User: How does a nanobody grip a surface where greasy side chains and exposed strand backbone lie beside acidic groups that are costly to take out of water? My target is the glutamine amidotransferase subunit of aminodeoxychorismate synthase from Bacteroidota.

Target sequence: MRIAIIDNYDSFTYNLFHIVEQYCDNCIVMRNNHVDWDELDTCDRIIFSPGPGLPSEVKVMGEILNKYAGQKAILGVCLGMQYIAEYYGARIYNLPEIIHGIPKVTLVTKPSEILFKNLPDTFNSGRYHSWAVSREQFPNCLSITSTDENEVIMSIRHKELDLCGVQFHPESIMTERGNLILKNWILA

Starting nanobody: EVQLVESGGGLVQPGGSLRLSCAASGFTDKNYKFGWFRQAPGQEREFVALIDYDGSFIDYSDSAKGRFTISRDNAKNTVYLQMNSLKPEDTGVYFCAAKVTTTRGYYLILNTYWGQGTQVTVSS

Folding the sequences together gives this model.
């Protein structure tokens, strides 16, 4: 199994890589401004990392989705989820308060979601974001699979393609069983 | 070329202990980790434990936590897995791995090198 991580210059990319390496033989981390398309083409799965700023500031994830959606499994983490959502027509909005480095409750709303296999229906998660995916005019091709206590979208899945995303950081020590969430995605 | 040779497997009763060793040779890269993985009959290979080059980061699977201890001796280029309170579900082939991370231009690349494995059987 070969996994590519598209690094959006995130301070937590090493933690994400460290978990991923437990479940795959080969992993390549490419920065979002230096993508090797020949290497990426050899990968089975792609992760879009967290990162600063807005999804619209990183065009390469759109190029990757254009080429590989429906051909490779893709997981978006934080910024990466927001990009997948926006790519399919969702809107991004600014939260009234910045969420940074504190555990918050995530509520599973789709029990059949493979990411949450063998997890409780509620769990603490690490969150580091000031933007969120809006529920208003949410795209019909995407499902909401978890939320927080205020109905902020915490995870999504495409109804037909192997594409999903999480707003929380499974690589954070504040995320209960974050390793299992990534394992469930890698081994699905 | 990197070569990894496991030893220390065997037959043990439930509740017993074993210490696995893995001697590594052929390293030219200093940025590597050692790991232990296992494969039960008819199962996929699964993560057991991982240790970085200086021991500052160690990780265990849920099934290994509290029972197994990974350690390394860099002078001997050897990684160890001390397995205590062994259970029948720990039965399988245990593989040593070297996870080598390299930089190639703008890329961070993981390659995994495997030993041939050592059999651990936990049975009354």
């Amino acid at each position: 199994m070969r996994i590519a991580i598209i690094d959006n210059y995130d301070s937590f990319t090493y933690n994400l890589f460290h978990i991923v390496e437990q479940y795959c033989d080969n992993c390549i981390v490419m920065r979002n401004n230096h993508v090797d398309w020949d290497e990426l083409d050899t990968c089975d799965r792609i992760i879009f990392s967290p990162g600063p700023g807005l999804p619209s500031e990183v065009k390469v994830m759109g190029e990757i989705l254009n080429k590989y959606a429906g051909q490779k499994a893709i997981l978006g983490v934080c910024l990466g989820m927001q990009y997948i959502a926006e790519y399919y027509g969702a809107r991004i909005y600014n939260l009234p308060e910045i969420i940074h480095g504190i555990p918050k409750v995530t509520l599973v709303t789709k029990p059949s979601e493979i990411l949450f296999k063998n997890l409780p229906d509620t769990f603490n998660s690490g969150r580091y974001h000031s933007w969120a995916v809006s529920r208003e005019q949410f795209p019909n091709c995407l499902s909401i699979t978890s939320t927080d206590e205020n109905e902020v979208i915490m995870s999504i899945r495409h109804k037909e393609l192997d594409l999903c995303g999480v707003q929380f950081h499974p690589e954070s020590i504040m995320t209960e069983r974050g390793n299992l969430i990534l394992k469930n995605w890698i081994l699905a | 070329e990197v070569q990894l040779v496991e030893s220390g497997g065997g037959l043990v009763q439930p509740g017993g202990s074993l210490r696995l060793s893995c001697a590594a040779s052929g390293f030219t890269d200093k940025n590597y980790k050692f790991g232990w993985f296992r494969q039960a009959p008819g199962q996929e290979r699964e993560f057991v434990a991982l240790i970085d080059y200086d021991g500052s980061f160690i990780d265990y699977s849920d099934s290994a936590k509290g029972r197994f201890t990974i350690s390394r001796d860099n002078a001997k280029n050897t990684v160890y897995l001390q397995m205590n309170s062994l259970k029948p579900e720990d039965t399988g082939v245990y593989f040593c791995a070297a996870k080598v991370t390299t930089t190639r231009g703008y890329y961070l690349i993981l390659n995994t090198y495997w030993g041939q494995g050592t059999q651990v059987t936990v049975s009354s």

Expert: It has to cover the nonpolar surface while finding partners for the polar groups it buries. All the structures and binding effects I describe are computed, not measured. Numbering runs sequentially along each chain, with no antibody scheme. Each variant is built on and compared with the template, meaning the best design so far.

User: The binder's D59 in CDR2 grazes target Q22 and N179. Its L110 in CDR3 rests against target F17, E21, D25 and C27, pairing backbones with C27. Is D59Q with L110F likely to strengthen binding?

Expert: No, it probably weakens it. The variant has no reliable pose, so its contacts are unknown. Phenylalanine may be too bulky for the leucine's niche, but either substitution could be responsible.

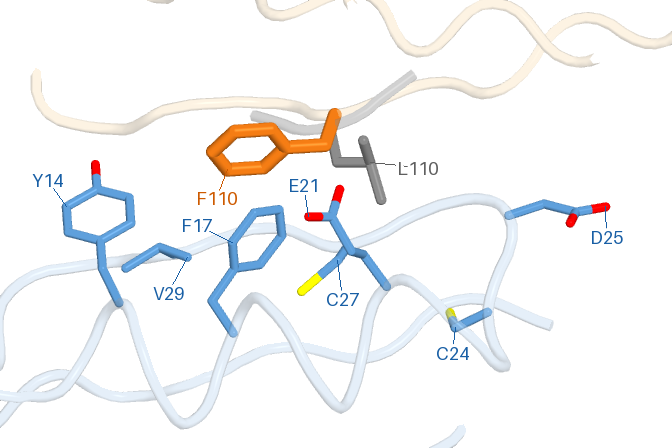
L110F is shown with the old side chain in gray, the new one in orange and target residues, including F17, E21 and C27, in blue. Here and below, any dashes link polar atoms that lie close in one sampled model; the text goes by what most predictions agree on, which may be fewer bonds.

User: K33 in CDR1 hydrogen-bonds to target H18 and lies against target E21, forming a salt bridge. Would K33N make the binder better?

Expert: Probably not; it looks far worse, and no dependable binding mode emerges. Asparagine is short and neutral, so the likely cost is the lost charge pairing with E21 on the target's helix.

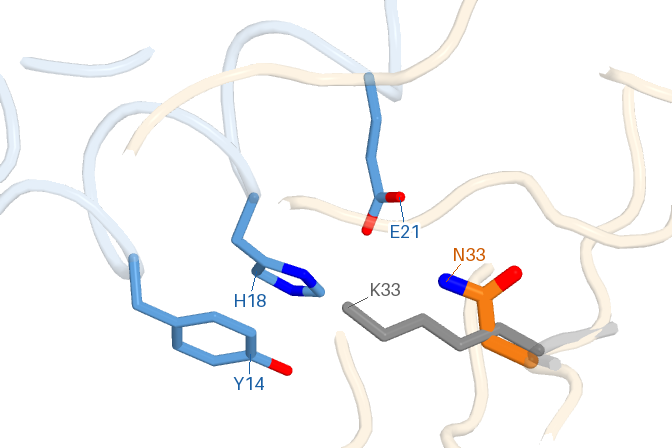
K33N is laid onto the template's pose, near target Y14, H18 and E21.

User: K99 in CDR3 touches target E21 and hydrogen-bonds to the backbone of target E21 and C24. If we make K99R, do we lose affinity?

Expert: Yes, predicted affinity falls sharply, and the binder's placement becomes uncertain. Arginine keeps the charge, which suggests that shape matters too: its broad, flat tip may not fit where lysine's compact amine meets the backbone carbonyls.

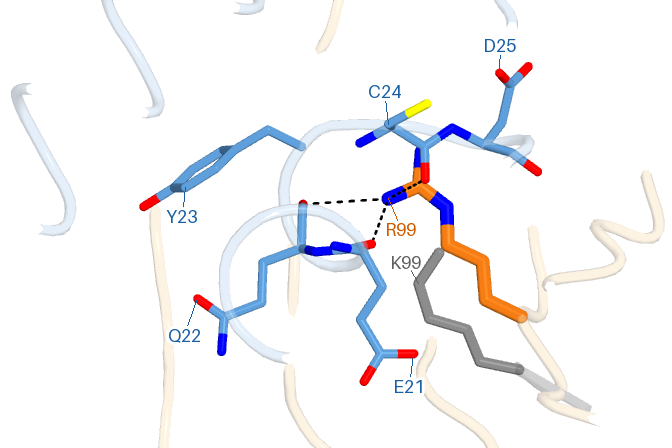
K99R is shown with the target stretch from E21 to D25.

User: T101 in CDR3 leans on target F17. I'm worried T101V might wreck binding. Should I be?

Expert: No, it seems to leave predicted binding alone. Valine has nearly the same shape and still meets F17, so the hydroxyl appears dispensable. The binder's K99 loses its hydrogen bond to target C24 without evident cost. The template keeps threonine.

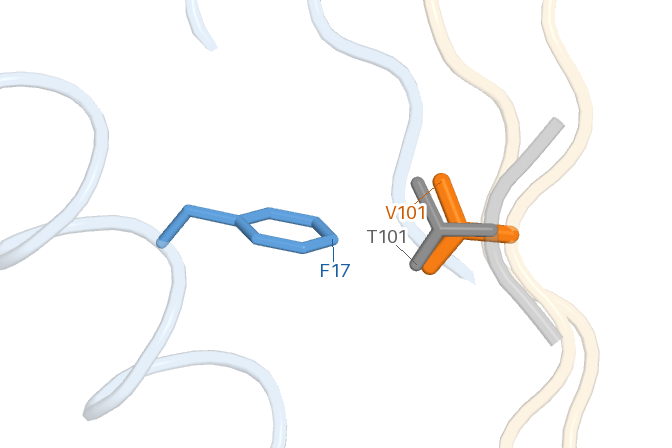
T101V is shown beside target F17.

User: F57 in CDR2 sits against target H18. Is F57E likely to strengthen binding?

Expert: Yes, the predicted gain is large, and this variant becomes the template. The glutamate only brushes target Y14 and H18, but two hydrogen bonds appear elsewhere: binder D59 to target H18, and binder W114 to target D25. Replacing the ring with a flexible polar group may let the surrounding interface settle more favorably.

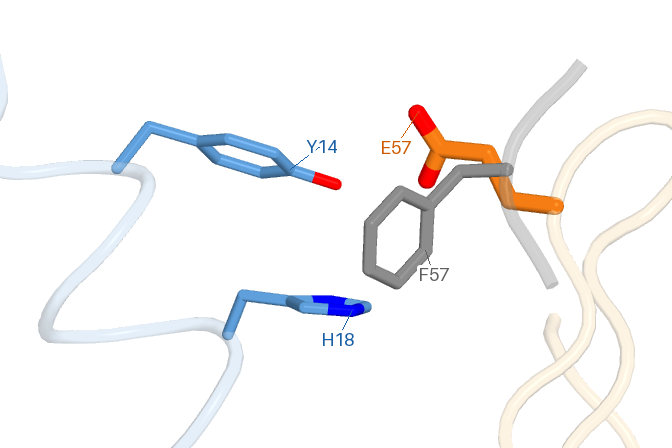
F57E is shown with target Y14 and H18.

User: Binder K99 holds the backbone of target E21 and C24, while I109 in CDR3 touches target I28. Would K99E with I109P make the binder better?

Expert: Probably not; it looks much worse, with no trustworthy pose. Glutamate cannot donate lysine's hydrogen bonds and brings negative charge to an acidic patch. Proline may also distort the CDR3 stretch that pairs with the target's strand. The two effects cannot be separated here.

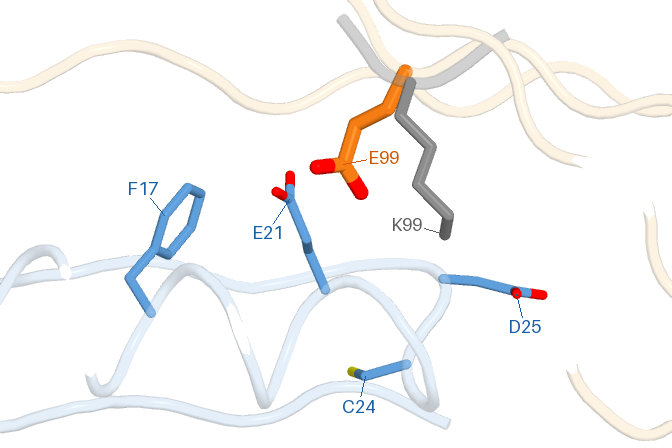
K99E is overlaid on the template's pose, near target E21, C24 and D25.

User: Suppose we change both lysines, the one salt-bridged to target E21 and the one bonded to the target's backbone. If we make K33R and K99E, do we lose affinity?

Expert: Yes, affinity is expected to fall steeply, and again the complex cannot be placed reliably. Both variants containing K99E fare badly, which casts suspicion on it, though neither isolates it. Whether K33R alone is tolerated remains open.

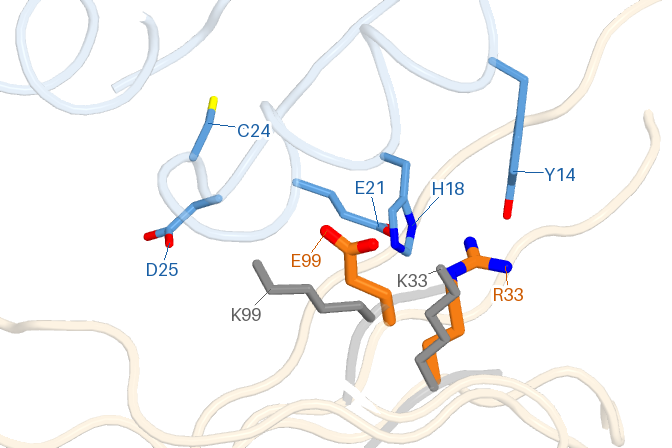
K33R and K99E are laid onto the template's pose, with target H18, E21, C24 and D25.

User: D29 in CDR1 has no lasting contact with the target, while Y107 in CDR3 lies on target I28, M30 and D36. Should I worry that D29S with Y107Q might wreck binding?

Expert: No, modelled binding stays about the same, and the template stands. Binder S29 still makes no steady contact. Q107 keeps target I28, loses M30 and hydrogen-bonds to D36, so a polar interaction may be making up for reduced packing.

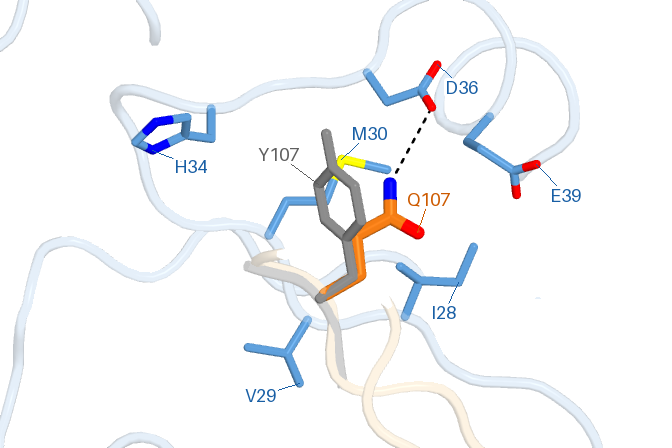
Y107Q is shown with target I28, M30, H34 and D36.

User: The binder's F34 in CDR1 has no stable contact with the target. Is F34I likely to strengthen binding?

Expert: Yes, it is predicted to, and F34I joins the template. Isoleucine makes no steady contact either, but the interface shifts. Binder K99 gains a salt bridge to target D25, binder L50 and K99 stop packing against target E21, and binder D59 comes close to E21's like charge. A smaller side chain within the nanobody's fold may reposition the loops, with the new bridge outweighing the drawbacks.

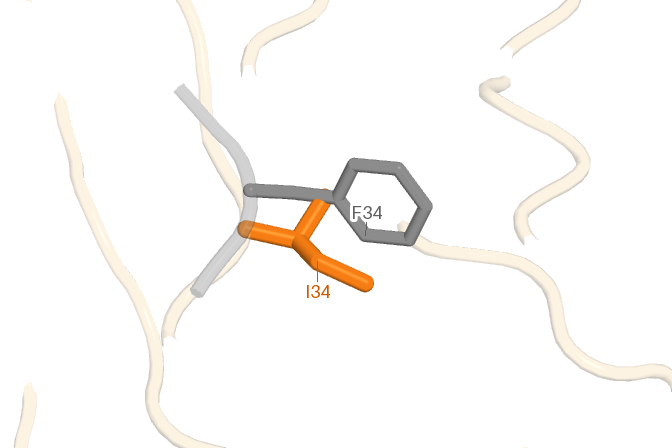
F34I is shown with no target residue near enough to draw.

User: Binder I109 touches target I28. T112 in CDR3 sits against target D25, hydrogen-bonding to its backbone through both main chain and side chain. Would I109W with T112Q make the binder better?

Expert: Probably not; it looks far worse, and no credible pose remains. Both substitutions replace compact, beta-branched residues, which suit extended backbone, with larger ones. Either might crowd the pairing with the target.

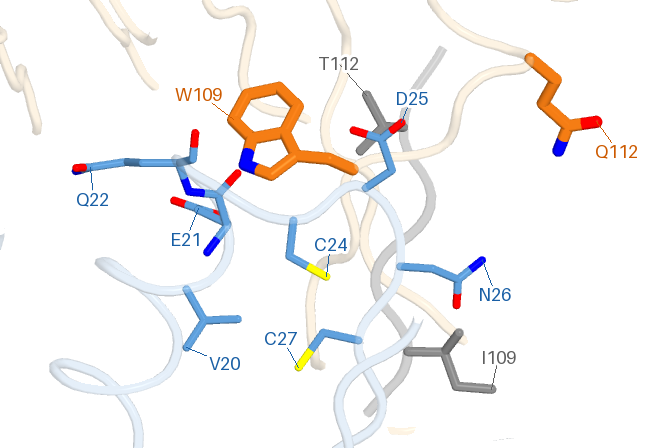
I109W and T112Q are overlaid on the template's pose, near target D25, N26 and C27.

User: Binder L110 now nestles among target F17, E21 and C27, with a backbone hydrogen bond to C27. If we make L110N, do we lose affinity?

Expert: Yes, computed affinity drops a long way. Asparagine keeps the backbone bond, touches F17 and C27, and even hydrogen-bonds to E21. Among other shifts, binder Y107 gains a hydrogen bond to target D36, while binder K99 loses its bridge to target D25. Burying an amide in place of leucine probably costs more than the new bonds repay.

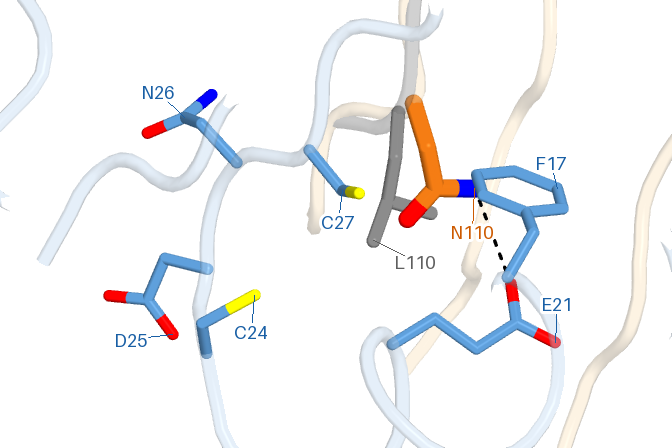
L110N is shown among target F17, E21, D25 and C27.

User: Binder Y107 now covers target I28, M30, H34 and D36 and bonds to H34's backbone, while binder T112 holds target D25. I'm worried Y107L with T112S might wreck binding. Should I be?

Expert: No, binding is predicted to be about unchanged, so neither is carried forward. L107 meets target I28, M30, D36 and E39, and serine preserves threonine's bonds to D25, suggesting that a small hydroxyl side chain suffices. Binder L108 loses contact with target F17, and binder W114 its hydrogen bond to D25, with no apparent net cost.

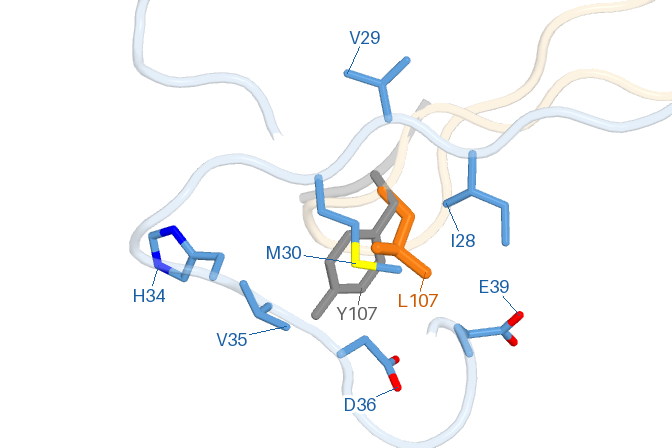
Y107L is shown with target I28, M30, D36 and E39.

User: D52 in CDR2 has no steady partner on the target, and binder Y107 still spans target I28, M30, H34 and D36. Is D52N with Y107F likely to strengthen binding?

Expert: Yes, stronger binding is expected, and both enter the template. F107 keeps I28, M30 and D36 but gives up H34, while N52 remains without a steady contact. The contacts alone don't explain the gain. Shedding a hydroxyl may ease burial, or removing a negative charge may help near an acidic target, but neither substitution can take sole credit.

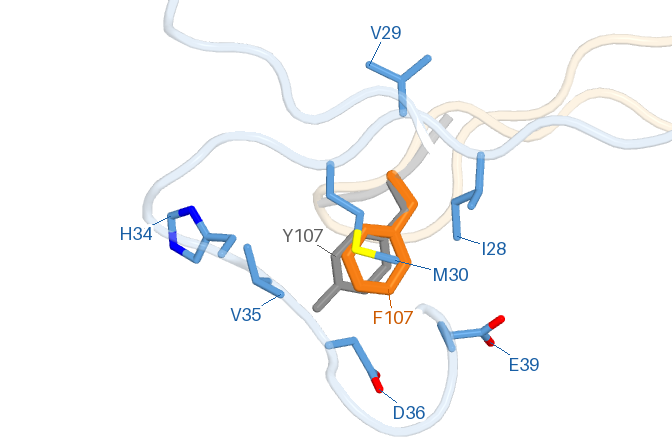
Y107F is shown with target I28, M30, H34 and D36.

User: Binder T101 rests on target F17, and binder T112 bonds to the backbone of target D25. Would T101Q with T112Y make the binder better?

Expert: Probably not; it looks much worse, with no well-defined pose. Valine at 101 and serine at 112 are tolerated, so larger side chains plausibly overfill one or both sites.

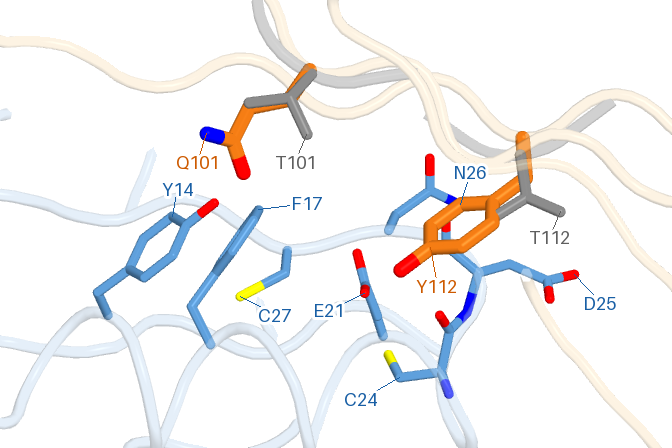
T101Q and T112Y are laid onto the template's pose, near target F17, E21 and D25.

User: L108 in CDR3 contacts target F17 and V29 and pairs backbones with V29. If we make L108I, do we lose affinity?

Expert: No, predicted affinity is kept. Isoleucine makes the same contacts, probably because it offers similar nonpolar bulk. Binder E57 gains a hydrogen bond to target Y14 without clear benefit, and the template keeps leucine.

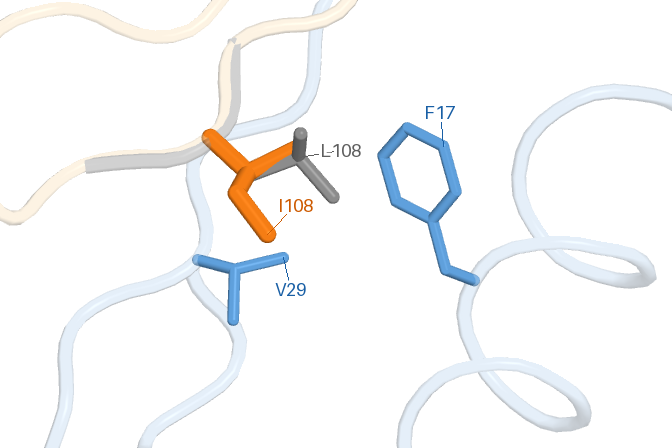
L108I is shown beside target F17 and V29.

User: Which design comes out best overall?

Expert: The one carrying F34I, D52N, F57E and Y107F. It is predicted to bind far better than the start, with a confidently modelled interface.

Final sequence: EVQLVESGGGLVQPGGSLRLSCAASGFTDKNYKIGWFRQAPGQEREFVALINYDGSEIDYSDSAKGRFTISRDNAKNTVYLQMNSLKPEDTGVYFCAAKVTTTRGYFLILNTYWGQGTQVTVSS

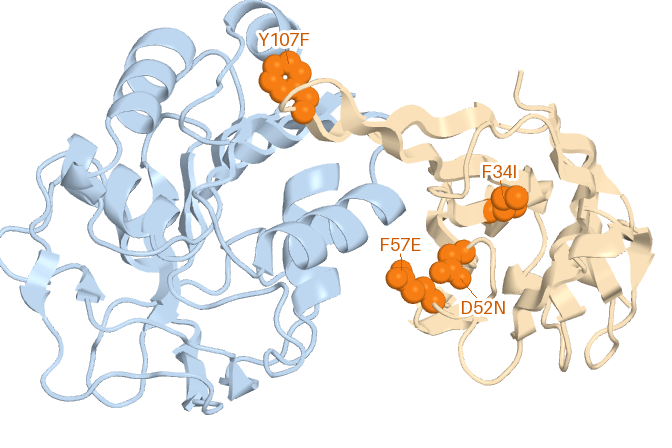
The whole final complex is shown with the target in pale blue, the binder in pale orange and the side chains that differ from the start as orange spheres.

User: What does this target want from a binder?

Expert: The predictions favor a CDR3 that runs along the target's strand and adjoining loop, with binder positions 108, 110 and 112 bonding to the backbone of target V29, C27 and D25. They favor leucine at 110, leucine or isoleucine at 108, a small hydroxyl residue at 112, and threonine or valine at 101 against target F17. Two binder lysines serve the acidic patch: K33 pairs with target E21, while K99 reaches target D25 and nearby backbone carbonyls.

Binder position 107 is more forgiving, with the best design combining phenylalanine there and asparagine at 52. Glutamate at 57 and isoleucine at 34 are both preferred to phenylalanine, apparently through indirect effects.

The predictions argue against neutralizing K33, replacing K99 even with arginine, or putting a polar amide at 110. Less certainly, since the evidence comes from paired substitutions, they also disfavor proline at 109 and extra bulk at 101, 109, 110 or 112.